The target was the Mth938-like domain-containing protein: MIDSYRFGRIVIDGEEYTSDVIVYQDRVDGGWWRREGHTLRKEDLKDVLEGSPRLLIIGTGAYGRMKVPDETRRFIESRGIELQILKTGEACEAYNRLPDKEGAVAALHLTC

The starting antibody Fv, with each chain numbered sequentially: VH: QVQLQESGPGLVKPSQTLSLTCSFSGFGNRIRFGILGWIRQPSGKGLEWLAYIYNPRNINYNPSLKSRLTISKDTSKNQVSLKITSVTAADTAVYFCARELLFSLNYWGQGTLVTVSS VL: DIQMTQSTSSLSASVGDRVTITCRASQRIDNKLAWYQQKPGKAVKLLIYYASNLRSGVPSRFSGSGSGTDYTLTISSLQQEDFATYFCQQFEGYPPTFGQGTKLEIK

Binding was never measured; every structure and outcome described here was computed.

The first candidate carried light Y50->H, and its predicted affinity fell relative to the starting design, which remained the baseline. In CDR-L2, the tyrosine had rested against target E90 and hydrogen-bonded to target E93, both in a helix. The histidine variant could not be placed reliably on the target. Its smaller, more polar ring may have covered this surface less well.

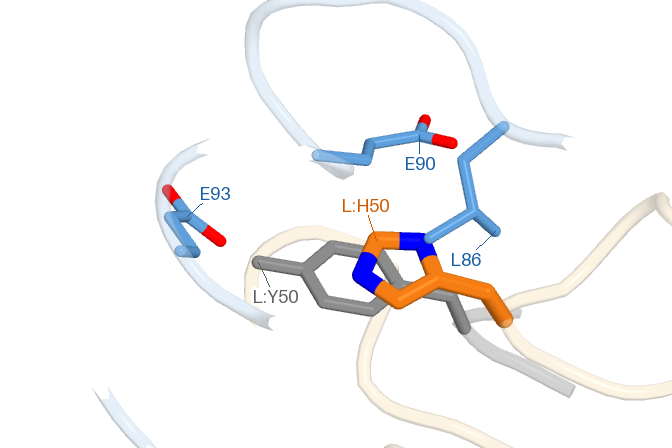
Light Y50->H beside target L86, E90 and E93, with the old side chain gray, the new one orange and the target's residues blue. Throughout, dashed lines are the polar contacts of just the one model drawn; the text counts only contacts that most of the models share.

The heavy F103->Y candidate was assessed, and the computed verdict was detrimental. This CDR-H3 phenylalanine had lain against target E93 and R97. Tyrosine adds only a hydroxyl, yet no dependable binding arrangement emerged, which suggested little room for a longer side chain beside the helix.

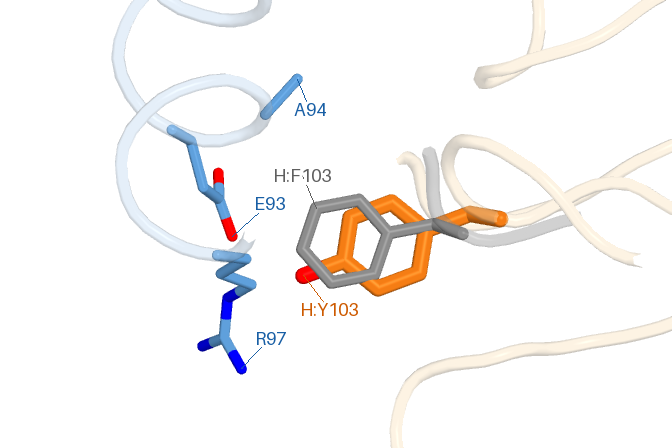
Heavy F103->Y with target E93, A94 and R97.

The binder was altered by light F91->N, and its modelled grip tightened, making this candidate the baseline. The CDR-L3 phenylalanine had only grazed target R97, and the asparagine held no lasting contact. Elsewhere, heavy R30 gained a salt bridge to target E82 and heavy R32 settled against target D100, while heavy L101 lost touch with target L55. The benefit therefore seemed indirect, perhaps a shift in how the antibody sat.

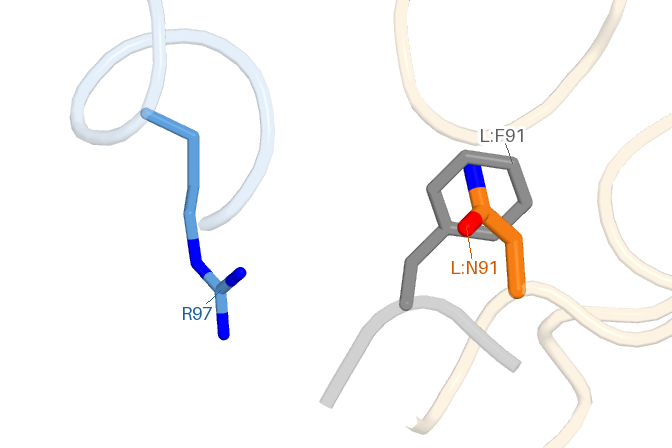
Light F91->N near target R97.

When heavy F33->M and heavy Y54->N went in together, predicted affinity fell sharply. The CDR-H1 phenylalanine had covered target R54, L55, E102, G103 and A104, and the CDR-H2 tyrosine had leaned on target P99. No trustworthy complex was obtained without them. Losing both broad rings plausibly removed much of the support for the target's loops, although neither mutation could be blamed individually.

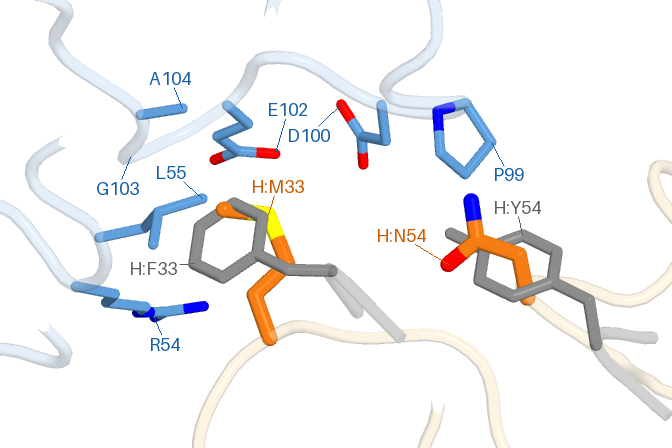
Heavy F33->M and heavy Y54->N among target R54, L55, P99, D100 and E102.

With heavy F103->G, predicted affinity rose by a large margin, and the mutation joined light N91 in the baseline. The phenylalanine had pressed against target R97, whereas the glycine made no persistent contact. Heavy I35 now met target P99, heavy Y54 hydrogen-bonded to target D100, and heavy L101 returned to target L55. In exchange, heavy R30 lost its packing with target R54 and its salt bridge to target E82, and heavy R32 left target D100.

Since tyrosine had hurt here and glycine helped, a reasonable inference was that a ring obstructed the fit. Glycine also allows backbone shapes that other residues disfavor. A side chain can touch the target and still cost more than it contributes.

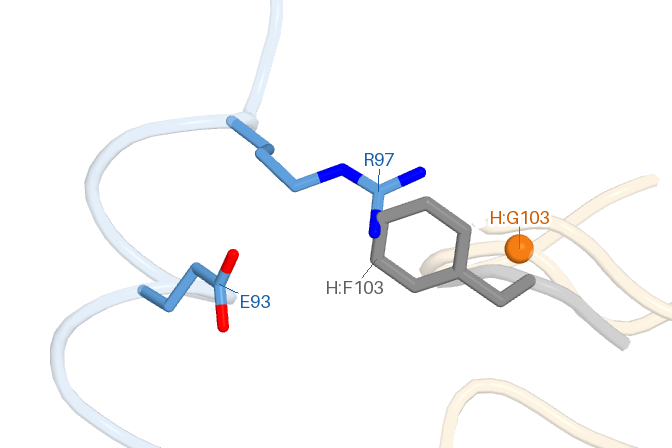
Heavy F103->G beside target E93 and R97.

For the heavy L101->Q candidate, the predicted verdict was strongly detrimental. This CDR-H3 leucine had nestled against target L55 and Q84, both on strands, and the variant had no reliable placement. Glutamine is not very different in size, but its amide needs hydrogen-bond partners, so burying it against a target leucine was probably costly.

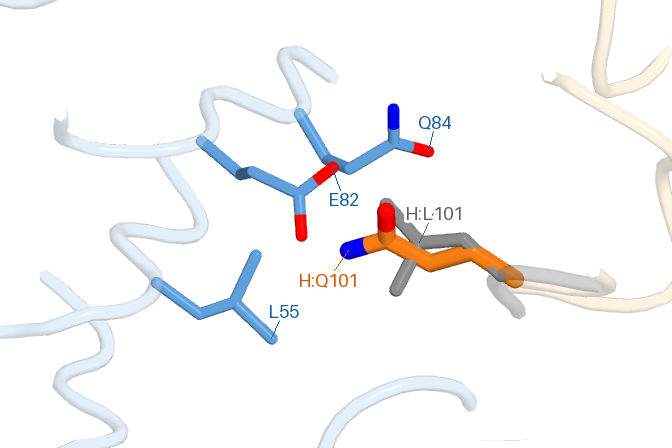
Heavy L101->Q, laid onto the earlier design's pose, with target L55, E82 and Q84.

Changing the binder by heavy F33->N loosened its predicted hold. The phenylalanine had spanned target R54, D100 and E102. Asparagine stayed against target R54 and formed a hydrogen bond to target D100, but gave up the rest of the packing. The new polar bond apparently did not repay the lost surface, perhaps because water can satisfy such groups equally well.

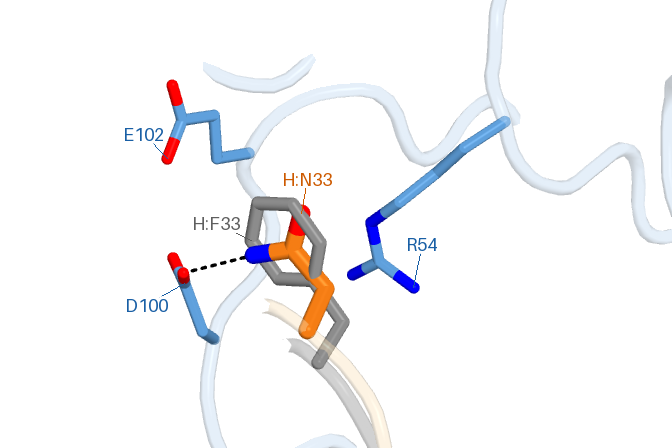
Heavy F33->N with target R54, D100 and E102.

When light N31->S was introduced, computed affinity held about level, and the baseline kept its asparagine. That CDR-L1 residue had hydrogen-bonded to target E90, which the shorter serine merely brushed. The bond thus appeared to contribute little.

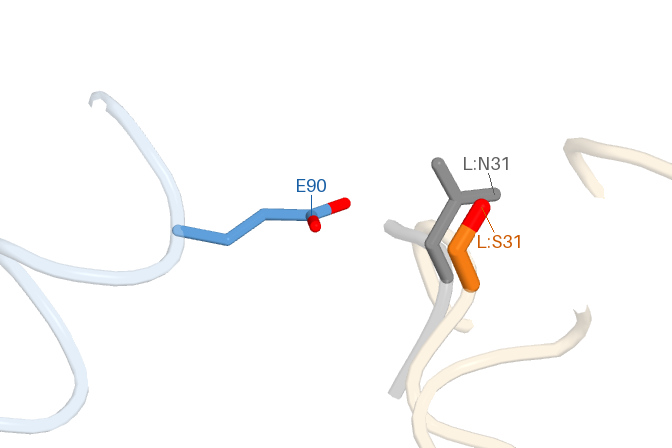
Light N31->S beside target E90.

The binder was modified through heavy F33->Y, and its expected affinity stayed about the same, so the mutation was not carried forward. Tyrosine preserved the packing against target R54, D100 and E102 and added a hydrogen bond to the last of these. Read alongside the asparagine result, this suggested that the ring's coverage mattered more than polar bonding at this position.

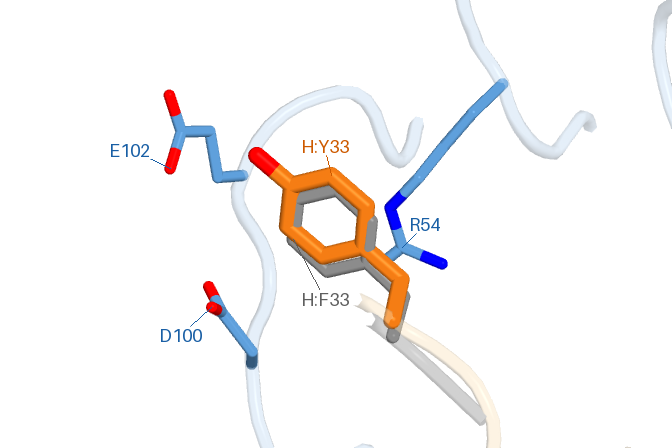
Heavy F33->Y among target R54, D100 and E102.

The light Y50->F candidate was evaluated; the modelled effect was inconsequential, and tyrosine stayed. In this baseline the tyrosine lay against target L86 and E90 without its original hydrogen bond to target E93, and phenylalanine reproduced that packing. The hydroxyl seemed dispensable, while the earlier histidine result pointed to a need for a larger, less polar ring than histidine offers.

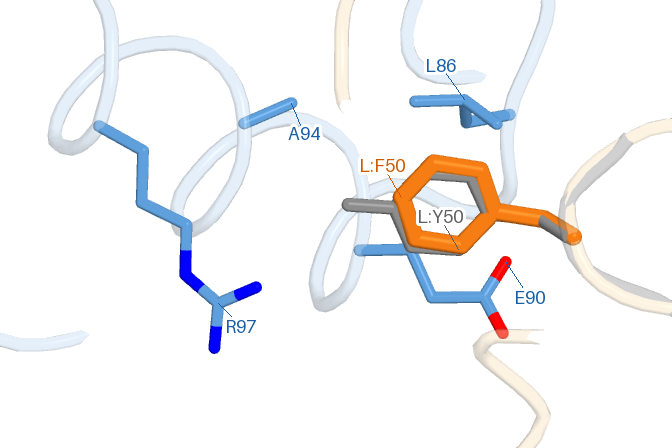
Light Y50->F with target L86, E90, A94 and R97.

The binder was altered by heavy R30->N and heavy N106->D, and its computed grip loosened. In CDR-H1, the arginine had rested on target E82, while its replacement only skimmed target R54. In CDR-H3, the asparagine had hydrogen-bonded to target E82, and aspartate instead put a negative charge beside that acid. Repulsion was a likely contributor, but it could not be separated from the loss of the arginine.

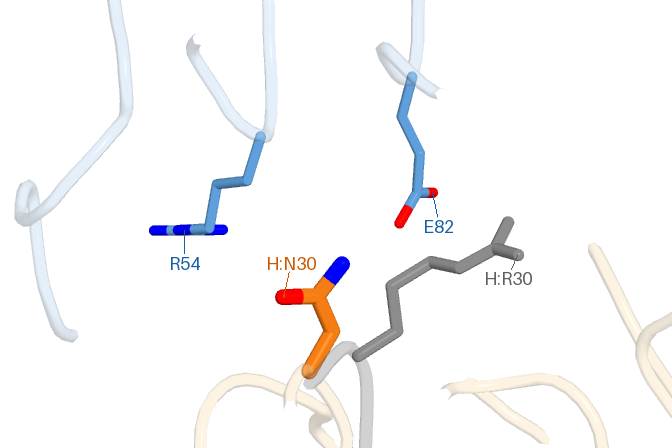
Heavy R30->N near target R54 and E82.

When light N91->F and light P96->V were put into CDR-L3, predicted affinity rose, and both entered the baseline alongside heavy G103. Light N91 had by then formed backbone and side-chain hydrogen bonds to target R97, which the restored phenylalanine hardly reached. Neither proline nor valine at light position 96 engaged the target consistently.

The contacts did not explain the gain. The pair may have changed the loop's shape or its packing against the heavy chain, but neither mutation was tested alone in this background. Asparagine had earlier been preferred at light position 91, so the value of that residue may have depended on its neighbors.

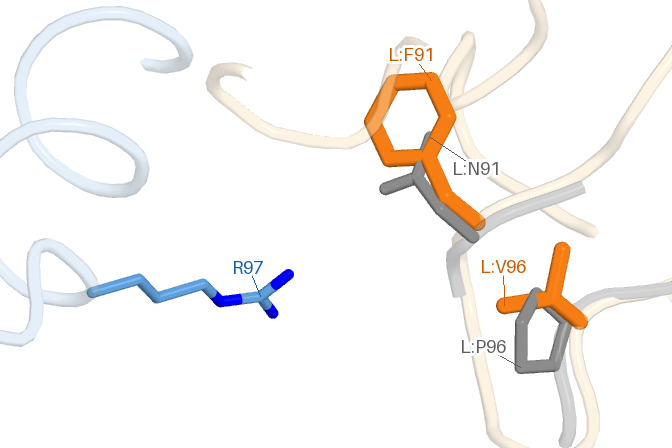
Light N91->F and light P96->V with target R97.

Heavy L101->E and light D30->G were applied together, and modelled affinity dropped steeply. The leucine had fitted against target L55, E82 and Q84, whereas the CDR-L1 aspartate had made only glancing contact with target E90. The variant yielded no credible complex. Glutamate would bring a charge next to both a nonpolar side chain and another acid, a mismatch consistent with the glutamine result, although a cost from the glycine could not be excluded.

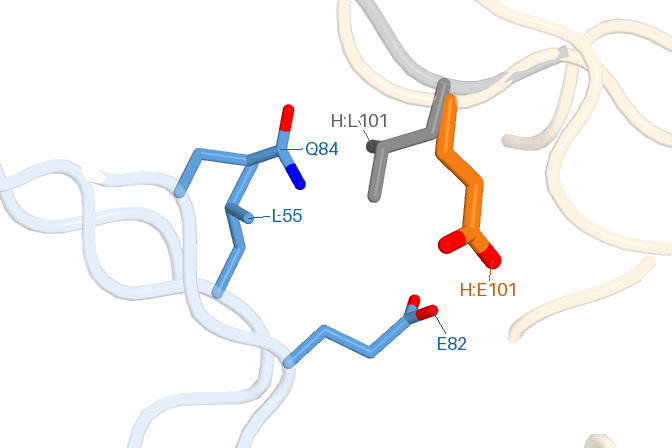
Heavy L101->E, laid onto the earlier design's pose, beside target L55, E82 and Q84.

The prediction for heavy Y54->I came back detrimental. Tyrosine had both covered target P99 and hydrogen-bonded to target D100. Isoleucine kept the proline contact but had no side-chain donor for the aspartate, and new packing between light K32 and target R97 did not make up the difference. The hydroxyl, the flat ring or both probably mattered here.

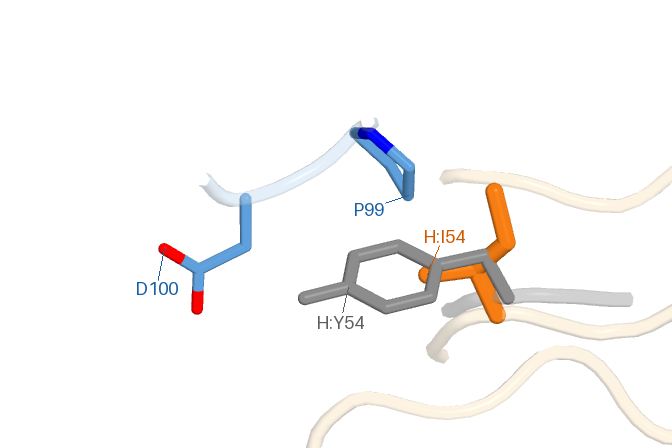
Heavy Y54->I with target P99 and D100.

Altering CDR-L2 by light N53->F and light S56->E weakened the expected grip. Phenylalanine settled onto target I85 and L86, which asparagine had scarcely touched. Glutamate formed a salt bridge with target R73, but replaced the serine's hydrogen bond to target E77 with a close approach of like charges. Farther away, target E82 lost its packing with heavy L101 and its hydrogen bond with heavy N106. These costs seemed to outweigh the attractive new contacts, though each mutation's share remained unknown.

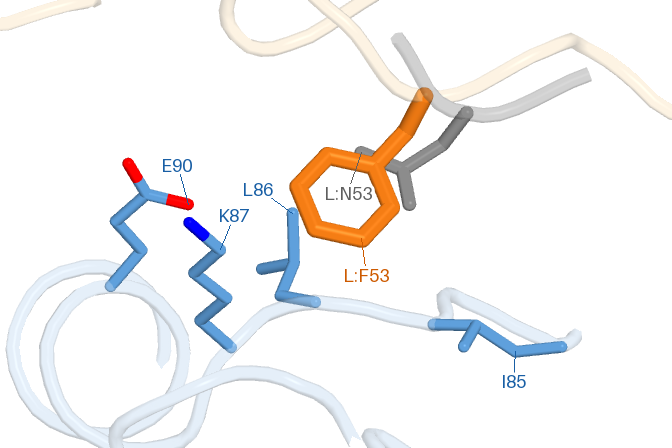
Light N53->F near target I85, L86, K87 and E90.

When light N53->S was made on its own, predicted affinity held roughly steady, and the baseline was unchanged. Serine exchanged the asparagine's faint contacts with target I85 and L86 for a hydrogen bond to the backbone of target I85. The bond may only have replaced one with water, leaving little net benefit.

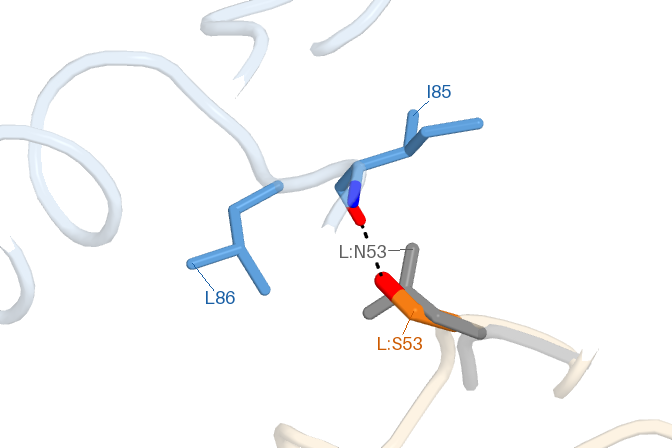
Light N53->S beside target I85 and L86.

The binder was modified through light G93->S, and its computed affinity scarcely moved, so glycine was retained. Neither residue maintained contact with the target, and this part of CDR-L3 apparently had room for a small side chain.

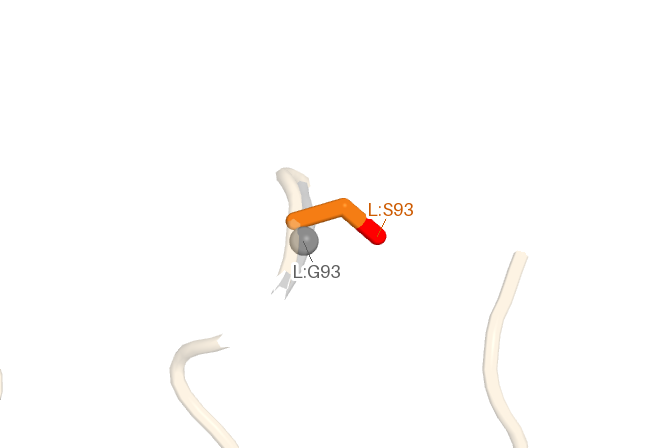
Light G93->S, with no target residue close enough to be drawn.

The light R55->K candidate was assessed; the predicted verdict was inconsequential, and arginine was kept. This CDR-L2 position had no stable contact with the target before or after. The exchange also preserved the positive charge, so the target presumably met much the same surface.

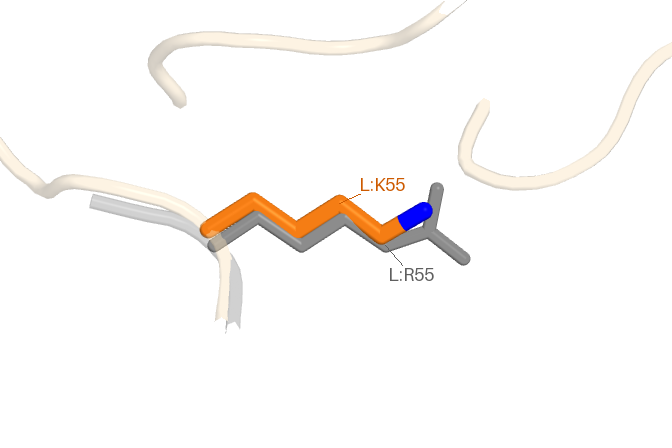
Light R55->K, with no target residue near enough to appear.

The best design overall carried heavy F103->G and light P96->V, with light position 91 back at its original phenylalanine. It was predicted to bind far better than the starting design, and its interface was modelled with confidence.

Its sequence was: VH: QVQLQESGPGLVKPSQTLSLTCSFSGFGNRIRFGILGWIRQPSGKGLEWLAYIYNPRNINYNPSLKSRLTISKDTSKNQVSLKITSVTAADTAVYFCARELLGSLNYWGQGTLVTVSS VL: DIQMTQSTSSLSASVGDRVTITCRASQRIDNKLAWYQQKPGKAVKLLIYYASNLRSGVPSRFSGSGSGTDYTLTISSLQQEDFATYFCQQFEGYPVTFGQGTKLEIK

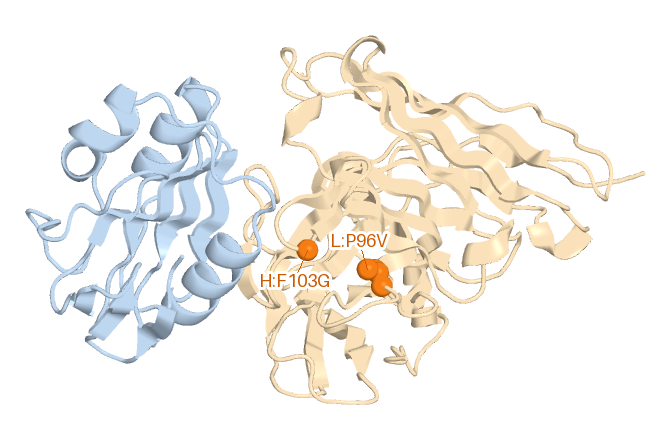
The whole final complex, with the target pale blue, the binder pale orange and the side chains that differ from the start as orange spheres.

Against this target, the predictions favored a nonpolar center supplied by CDR-H3. Heavy L101 covered target L55, E82 and Q84, while heavy L102, which was never varied, met target I57, Q84, A94 and L98. Next to them, glycine was strongly preferred to a ring at heavy position 103. Aromatic side chains were favored elsewhere: phenylalanine or tyrosine at heavy 33 against target R54, D100 and E102, tyrosine at heavy 54 against target P99 and D100, and either of those rings at light 50 against target L86 and E90. Light F91 and V96 were favored as a pair despite hardly touching the target.

The best model answered the target's acids with positive charges or neutral donors. Heavy R99 and N106 engaged target E82, heavy R32 paired with target E102, light K32 with target E93, and light S56 with target E77. Light Y49 also bonded to the backbone of target I85. None of these residues was tested alone.

The predictions argued against polar or charged side chains at heavy 101, bulk at heavy 103 and loss of the favored rings. Less certainly, because the evidence came from paired mutations, they disfavored acids near target E77 or E82. Gaining a hydrogen bond at heavy 33 or light 53, or losing one at light 31, counted for little beside preserving the packing and leaving the loops room to fit.